The target is a carrier domain-containing protein from Saccharothrix.

Target sequence: MGTTPSPAELAGLISRCTGVAVTDRQLADPTTTFSDLGIDSLGLMGVLAELKRSHGVHRDVEMNTEHTPRELLAVLGQEVAR

Starting antibody Fv, numbered sequentially along each chain: VH: EVQLVESGGGLVQPGGSLRLSCAASGYTIETHFNNWVRQAPGKGLEWVGMIQDSYSILRYNQKFKDRFTISVDKSKNTLYLQMNSLRAEDTAVYYCARSMANYNLFIFAYWGQGTLVTVSS VL: DIQMTQSPSSLSASVGDRVTITCRASKTVYSELAWYQQKPGKAPKLLIYSASTLQSGVPSRFSGSGSGTDFTLTISSLQPEDFATYYCQQYYSTPPTFGQGTKVEIK

Structure prediction before any mutation:
Amino acid sequence: MGTTPSPAELAGLISRCTGVAVTDRQLADPTTTFSDLGIDSLGLMGVLAELKRSHGVHRDVEMNTEHTPRELLAVLGQEVAR
Amino acid sequence: EVQLVESGGGLVQPGGSLRLSCAASGYTIETHFNNWVRQAPGKGLEWVGMIQDSYSILRYNQKFKDRFTISVDKSKNTLYLQMNSLRAEDTAVYYCARSMANYNLFIFAYWGQGTLVTVSS
Amino acid sequence: DIQMTQSPSSLSASVGDRVTITCRASKTVYSELAWYQQKPGKAPKLLIYSASTLQSGVPSRFSGSGSGTDFTLTISSLQPEDFATYYCQQYYSTPPTFGQGTKVEIK
Repeated sequence: MGTTPSPAELAGLISRCTGVAVTDRQLADPTTTFSDLGIDSLGLMGVLAELKRSHGVHRDVEMNTEHTPRELLAVLGQEVAR
Repeated sequence: EVQLVESGGGLVQPGGSLRLSCAASGYTIETHFNNWVRQAPGKGLEWVGMIQDSYSILRYNQKFKDRFTISVDKSKNTLYLQMNSLRAEDTAVYYCARSMANYNLFIFAYWGQGTLVTVSS
Repeated sequence: DIQMTQSPSSLSASVGDRVTITCRASKTVYSELAWYQQKPGKAPKLLIYSASTLQSGVPSRFSGSGSGTDFTLTISSLQPEDFATYYCQQYYSTPPTFGQGTKVEIK
């Protein structure tokens, strides 16, 4: 039912939802947080809502802006690997 | 059934080193968030650090930065904690713990039974 | 680091009693709070996450409430197997941190 987005898909989704252009390097860096990218809680909520709509991502993912986009990808991949 | 089994604890002198192992079964350790958590005798719990190997994610409690290193050997489905420059205050039972699969990095749903490290002063 | 303070540090109660344990965070952790049970010589066991969500297999006599900085674990009718130490844990901020524990003794 739901699918795990690719890194490129997540980067595009972040750009659309927040207006912040995310580079390949930033997505690959496990230490760059959403906050470091200038993404606030409202922006992150928008990203998570779009993931639910476009990829069927489970609604109870608990992420906040001190997490990284890399960690979000890992959480989504762990959910599928179950 | 998820199972975690720690080993490698023992008595070590201050300044010494020790490597702890956590053998995992029932899941692929490489693709999940795995943690070390310790508990000094008669004390509360303290998070040491976390690795998600396939995404190269490493986070350490700042208290242990540069002394402790977490790694995974995927061929053995095993998590490691390398501890260097050990001090008396590092005396504790060390647990490995897997985070809840679905939703957050630090909800510890599965635990091993622990291995005791004693650093004599 | 976010400090977690539990109250009381210990308590004694009889089988069937309603037991309440509180946990206070030094900064808001919203609802990103878990509760664990630990029996002597054993690893902690997850009881509750997201402040109020029961982990699978946990008896319904356990409940959690609260948000922000103030949280409560309640055991509605204490059973002999509930003798243990209970820990709260925030997972909002890194490092995740635990309370000092509340030891529950059965009279």

All structures and binding changes here come from a computer model, not from measurements.

If the VH N104S variant were made, would it lose grip on the target? No, its predicted grip tightens. In CDR-H3, N104 hydrogen-bonds to the backbone of target E62 and rests against that residue. Serine keeps the bond without the packing, so a smaller polar side chain may fit more easily. This variant becomes the best design so far.

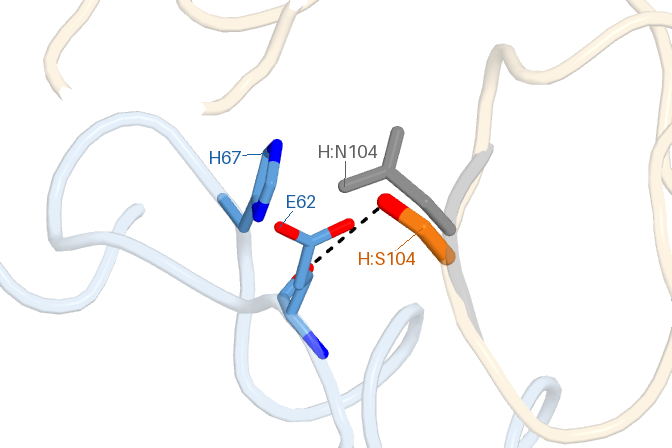
VH N104S near target E62 and H67, with the old side chain gray, the new one orange and target residues blue. Each close-up shows one of several predicted models, with close polar atoms joined by dashes; the text follows the consensus of the predictions, so the two can differ.

Up, down or flat: how does VH A101S affect binding? Sharply down, the model predicts. A101 in CDR-H3 lies against target Q78, while the serine variant cannot be placed reliably. A hydroxyl may be unwelcome in that spot, though no contacts are available to confirm it. Alanine stays.

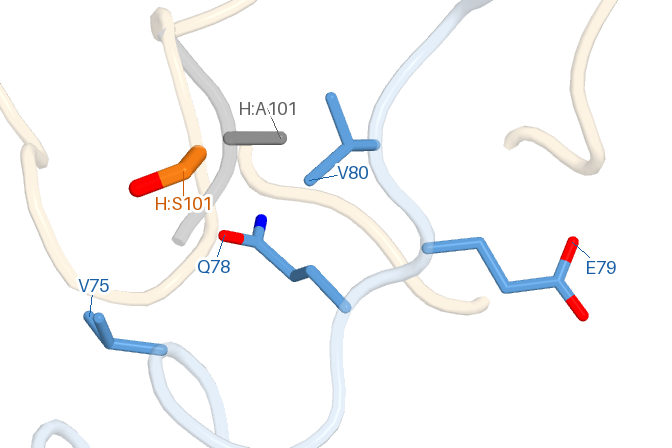
VH A101S, overlaid on the earlier pose, near target V75 and Q78 to V80.

Gain, loss or no change from VH H32Y with VH N102G? A predicted gain. In CDR-H1, tyrosine preserves histidine's packing against target Q78 and its hydrogen bond to the target E79 backbone. In CDR-H3, glycine gives up asparagine's side-chain contacts with target Q78 and V80, keeps a backbone bond to Q78 and adds one to target R59. VH T31 also gains a backbone bond to target Q78, and VH S104 settles against target E62. The loops may sit closer, but neither mutation can be credited alone. Both are carried forward.

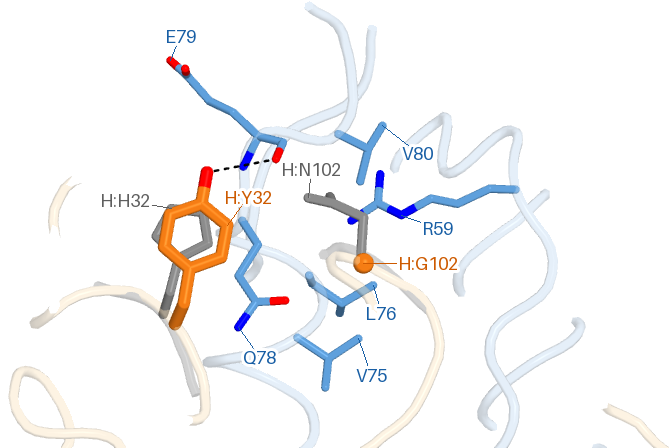
VH N102G and H32Y near target R59, V75 and Q78 to V80.

What happens to binding when the antibody carries VH I57K and VL E32D? It probably deteriorates badly, and the model finds no convincing pose. VH I57 in CDR-H2 leans on target R70 and E71, where lysine would bring a positive charge near the arginine. VL E32 in CDR-L1 sits against the like-charged target E62 and hydrogen-bonds to target N64, which a shorter aspartate might not reach. Either could be responsible, and neither is kept.

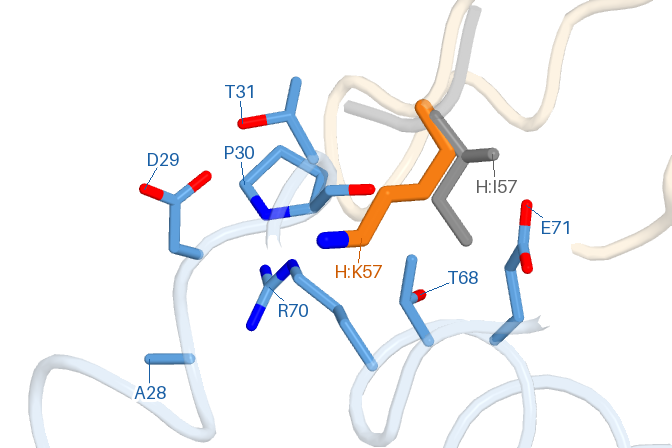
VH I57K, overlaid on the earlier pose, near target P30, T68, R70 and E71.

Would VL T94Y loosen the antibody's grip? Yes, greatly, according to the prediction. This CDR-L3 position keeps its backbone bond to target E66, and tyrosine adds packing with target H67 and a hydrogen bond to target E71. However, VH T31, I57 and S104 lose contacts with target Q78, R70 and E62, respectively. The large ring seems to win local contacts by shifting the rest of the interface, so threonine stays.

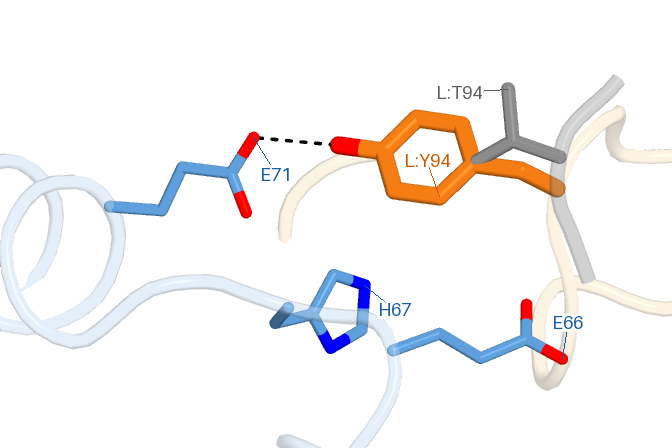
VL T94Y near target E66, H67 and E71.

Does VH Y32I send binding up, down or leave it flat? Far down, as modelled. Isoleucine still touches target Q78 but cannot hydrogen-bond to the target E79 backbone. VH T31 also loses its bond to target Q78, and VH Y103 and S104 no longer pack against target E62. Hydrophobic contact alone appears insufficient here, and tyrosine is retained.

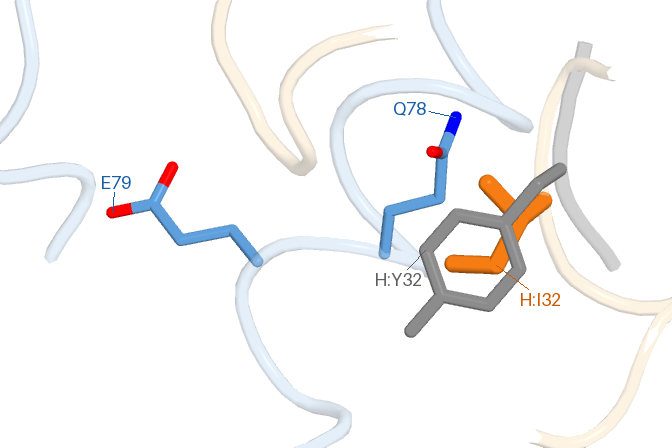
VH Y32I near target Q78 and E79.

Is VH Y32L with VH S56N a gain, a loss or no change? A large predicted loss. Leucine likewise keeps the contact with target Q78 without the bond to target E79, and VH S104 again eases away from target E62. Position 56 in CDR-H2 only grazes target P30 with either side chain. The previous round makes leucine the likelier cause, and both mutations are dropped.

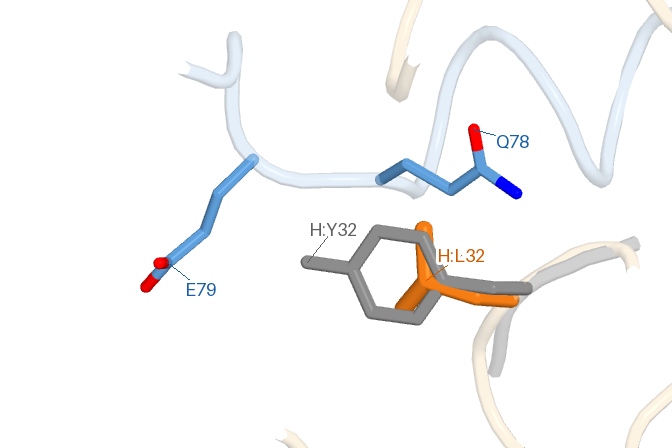
VH Y32L near target Q78 and E79.

What becomes of binding with VH Y32F, VH R59F and VL S93T? It probably weakens a great deal. F32 retains a ring against target Q78 but lacks the hydroxyl for target E79. In CDR-H2, replacing VH R59 removes a salt bridge with target E71 and a hydrogen bond to the target E66 backbone. In CDR-L3, threonine loses serine's bond to target E66. Each mutation sacrifices polar contact, so the blame cannot be divided, and none is kept.

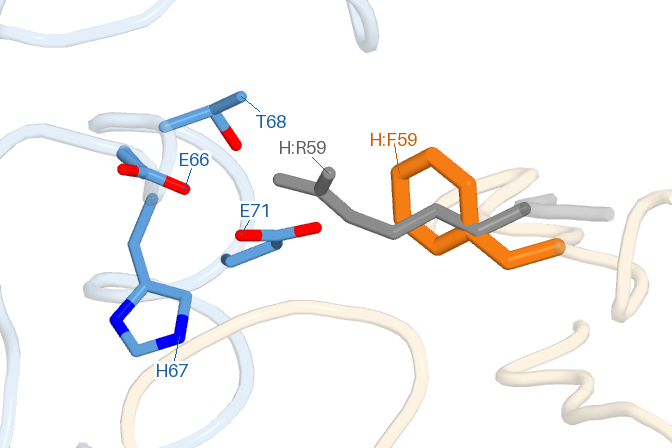
VH R59F near target E66, H67, T68 and E71.

If VH S104P and VL T94R were made together, would the grip slacken? Yes, the predicted grip is far looser, with no dependable pose. Proline lacks the hydroxyl with which S104 can bond to the target E62 backbone, and it constrains the loop. Arginine adds bulk where VL T94 makes a backbone bond to target E66, possibly crowding the site as tyrosine seemed to. The pair is discarded.

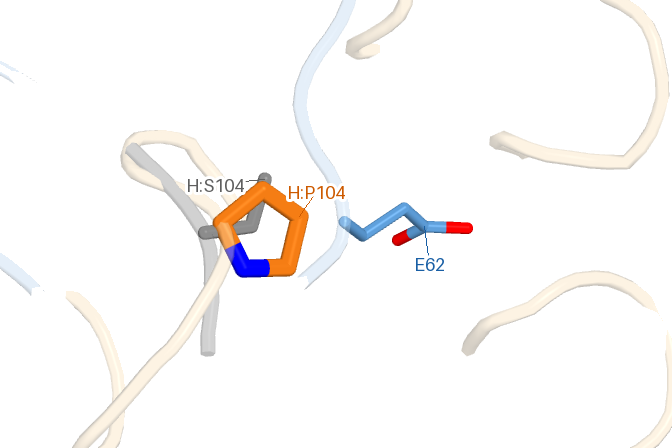
VH S104P, overlaid on the earlier pose, near target E62.

Up, down or flat for VH S56G, Y103E and S104D? Steeply down in the prediction, and the complex cannot be modelled with confidence. S56 hardly meets the target, but Y103 lies along target D60, V61 and E62, and S104 bonds to the E62 backbone. Putting carboxylates beside this acidic loop plausibly causes repulsion, though no mutation is isolated. The best design so far stands.

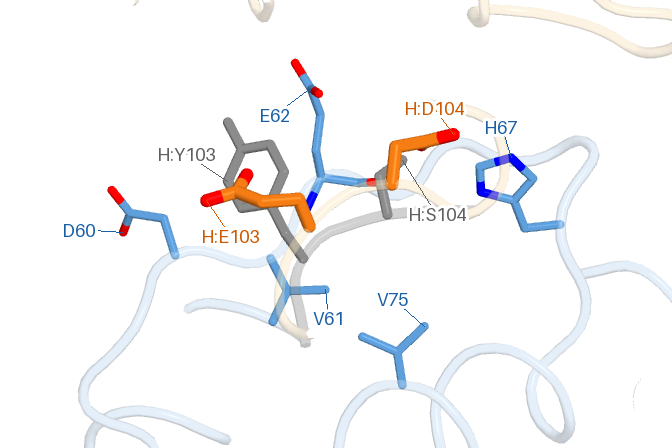
VH Y103E and S104D, overlaid on the earlier pose, near target D60, V61 and E62.

Gain, loss or no change from VH S56D, VH G102L and VL S31A? A heavy computed loss. VH 56 and VL 31, in CDR-L1, remain marginal contacts. Leucine adds packing with target R59, Q78 and E79 but loses glycine's backbone bond to target R59. VH T31, F33 and Y103 also lose contacts with target Q78, E71 and E62, respectively. Bulk at 102 may prop the interface apart, and all three mutations are set aside.

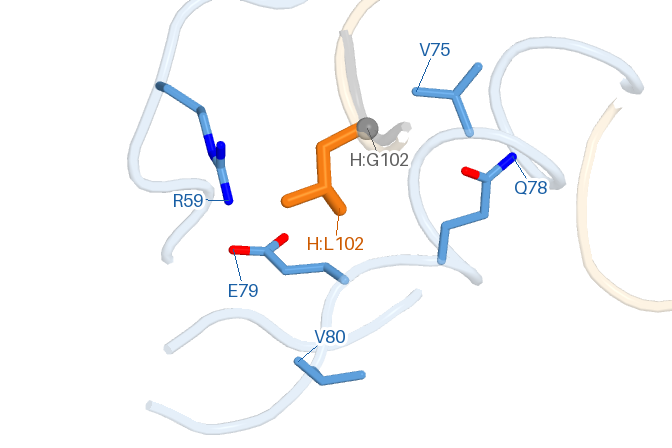
VH G102L near target R59, Q78, E79 and V80.

How does binding respond to VH T31S, Y103K and F106Y? It probably improves. Lysine keeps the backbone-to-backbone bond with target E62, lies against target D60 and E62, and adds a hydrogen bond to the D60 backbone. Its positive charge should suit this acidic loop. S31 in CDR-H1 loses the backbone bond to target Q78, while position 106 in CDR-H3 has no lasting target contact before or after. Lysine is the likeliest contributor, though this round cannot isolate it. All three enter the best design so far.

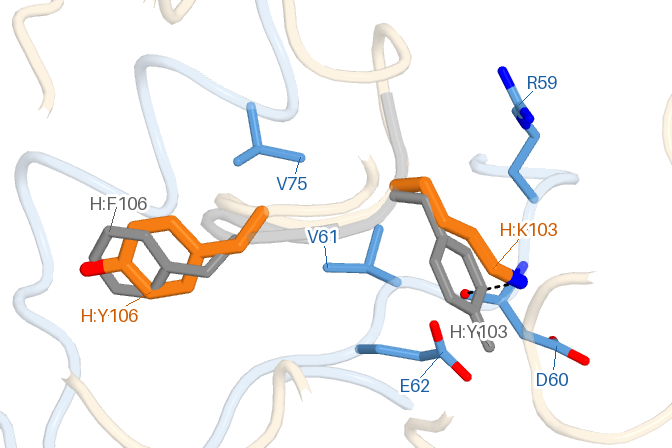
VH Y103K and F106Y near target R59, D60, V61 and E62.

Would a variant with VH E30S, K103E and I107L lose grip? Yes, its predicted grip loosens greatly. Position 30 in CDR-H1 stays clear of the target, and 107 in CDR-H3 only brushes target E62. E103 forms a salt bridge with target R59, but loses the bond to target D60 and brings like charge close to target E62. VH S104 loses its hold on that residue too. The salt bridge apparently cannot compensate, and the mutations are dropped.

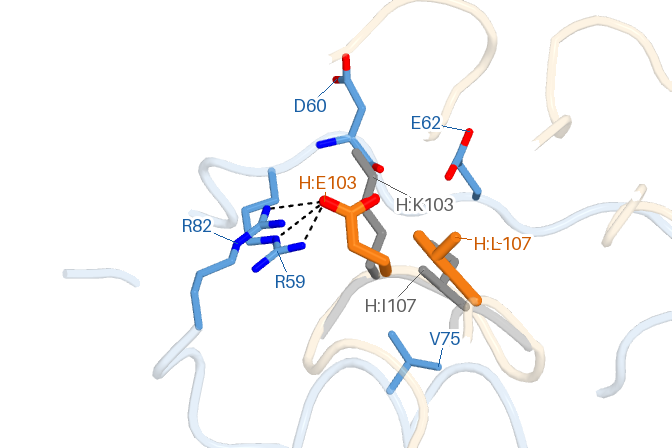
VH K103E and I107L near target R59, D60 and E62.

With VH Y32A and F33Y, is binding up, down or flat? Well down by the model's estimate, with no trustworthy pose. Alanine removes the ring that meets target Q78 and the hydroxyl that bonds to target E79. F33 in CDR-H1 rests on target A74, V75 and Q78, a largely nonpolar patch that may not welcome a hydroxyl. The effects cannot be separated, and both residues stay as they were.

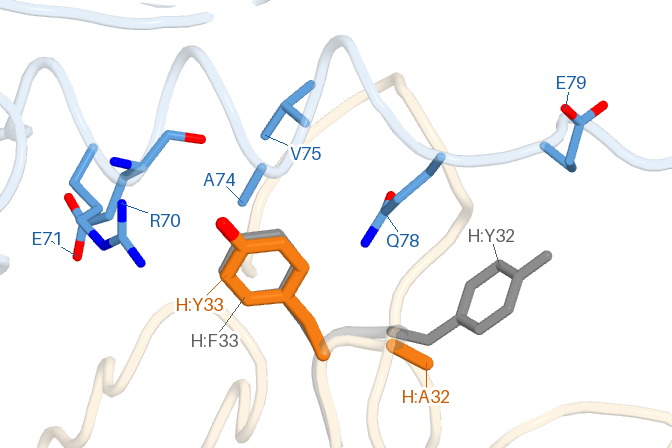
VH F33Y and Y32A, overlaid on the earlier pose, near target A74, V75, Q78 and E79.

Gain, loss or no change from VH K103E alone? A large predicted loss, with the binding pose left uncertain. Giving up lysine's contacts with target D60 and E62 for a negative side chain is enough without other mutations. This supports charge repulsion as an explanation for the earlier E103 variants. Lysine stays.

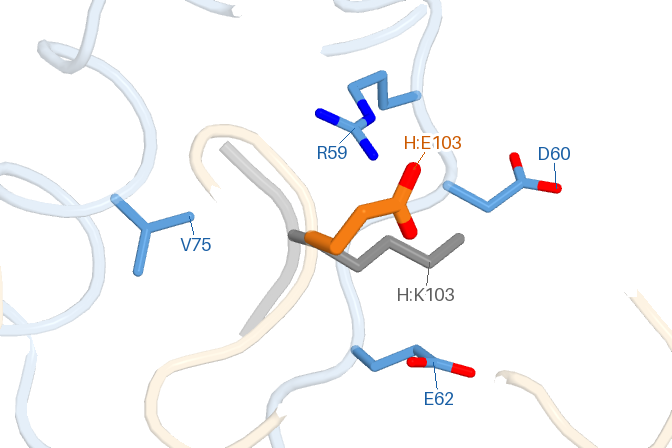
VH K103E, overlaid on the earlier pose, near target R59, D60 and E62.

What happens to binding with VH K103Y? It probably falls a long way. Tyrosine keeps the backbone bond with target E62 but now leans on target R59. The contacts with target D60 disappear, as does the packing of VH S104 against target E62. With VH S31 and Y106 unchanged, this round isolates lysine's advantage over the original tyrosine, and lysine is kept.

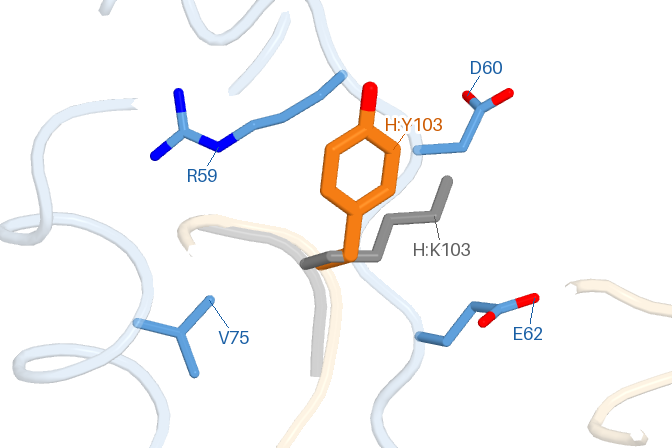
VH K103Y near target R59, D60 and E62.

The best design overall carries VH T31S, H32Y, N102G, Y103K, N104S and F106Y, with VL unchanged. Its interface is modelled confidently, and it is predicted to bind far better than the starting design.

Final sequence: VH: EVQLVESGGGLVQPGGSLRLSCAASGYTIESYFNNWVRQAPGKGLEWVGMIQDSYSILRYNQKFKDRFTISVDKSKNTLYLQMNSLRAEDTAVYYCARSMAGKSLYIFAYWGQGTLVTVSS VL: DIQMTQSPSSLSASVGDRVTITCRASKTVYSELAWYQQKPGKAPKLLIYSASTLQSGVPSRFSGSGSGTDFTLTISSLQPEDFATYYCQQYYSTPPTFGQGTKVEIK

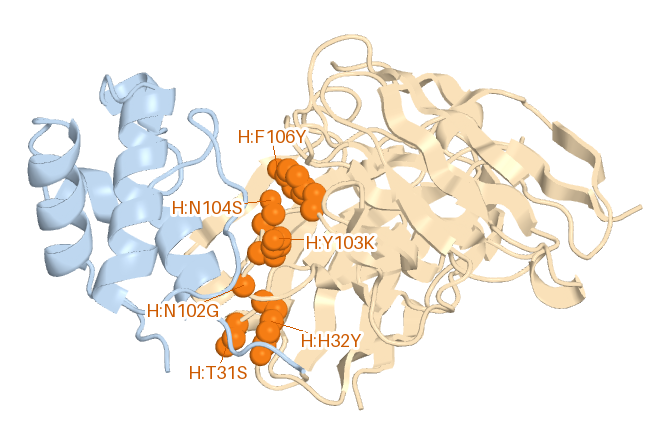
The final complex, with the target pale blue, the binder pale orange and side chains that differ from the start as orange spheres.

Against the target's acidic D60 to E62 loop, the predictions favor lysine at VH 103 and a small hydrogen-bonding serine at VH 104, with VL S50 and Y91 also bonding to target E62. Near target Q78 and E79, they favor a ring that can donate a hydrogen bond at VH 32, alanine at VH 101 and, less certainly, glycine at VH 102.

On the target helix from R70 to V75, the favored design keeps the aromatic and hydrophobic side chains of VH F33, Y55, I57 and L105, while VH R59 pairs with target E71. VL Y92 and S93 hold target N64 and E66. These retained residues were changed only in combination or not at all, so their individual worth is less clear.

The predictions argue against acidic residues facing target D60 and E62, purely hydrophobic side chains at VH 32, and bulk at VL 94 or probably VH 102. They favor preserving the existing hydrogen bonds over adding a local contact that unsettles the rest of the interface.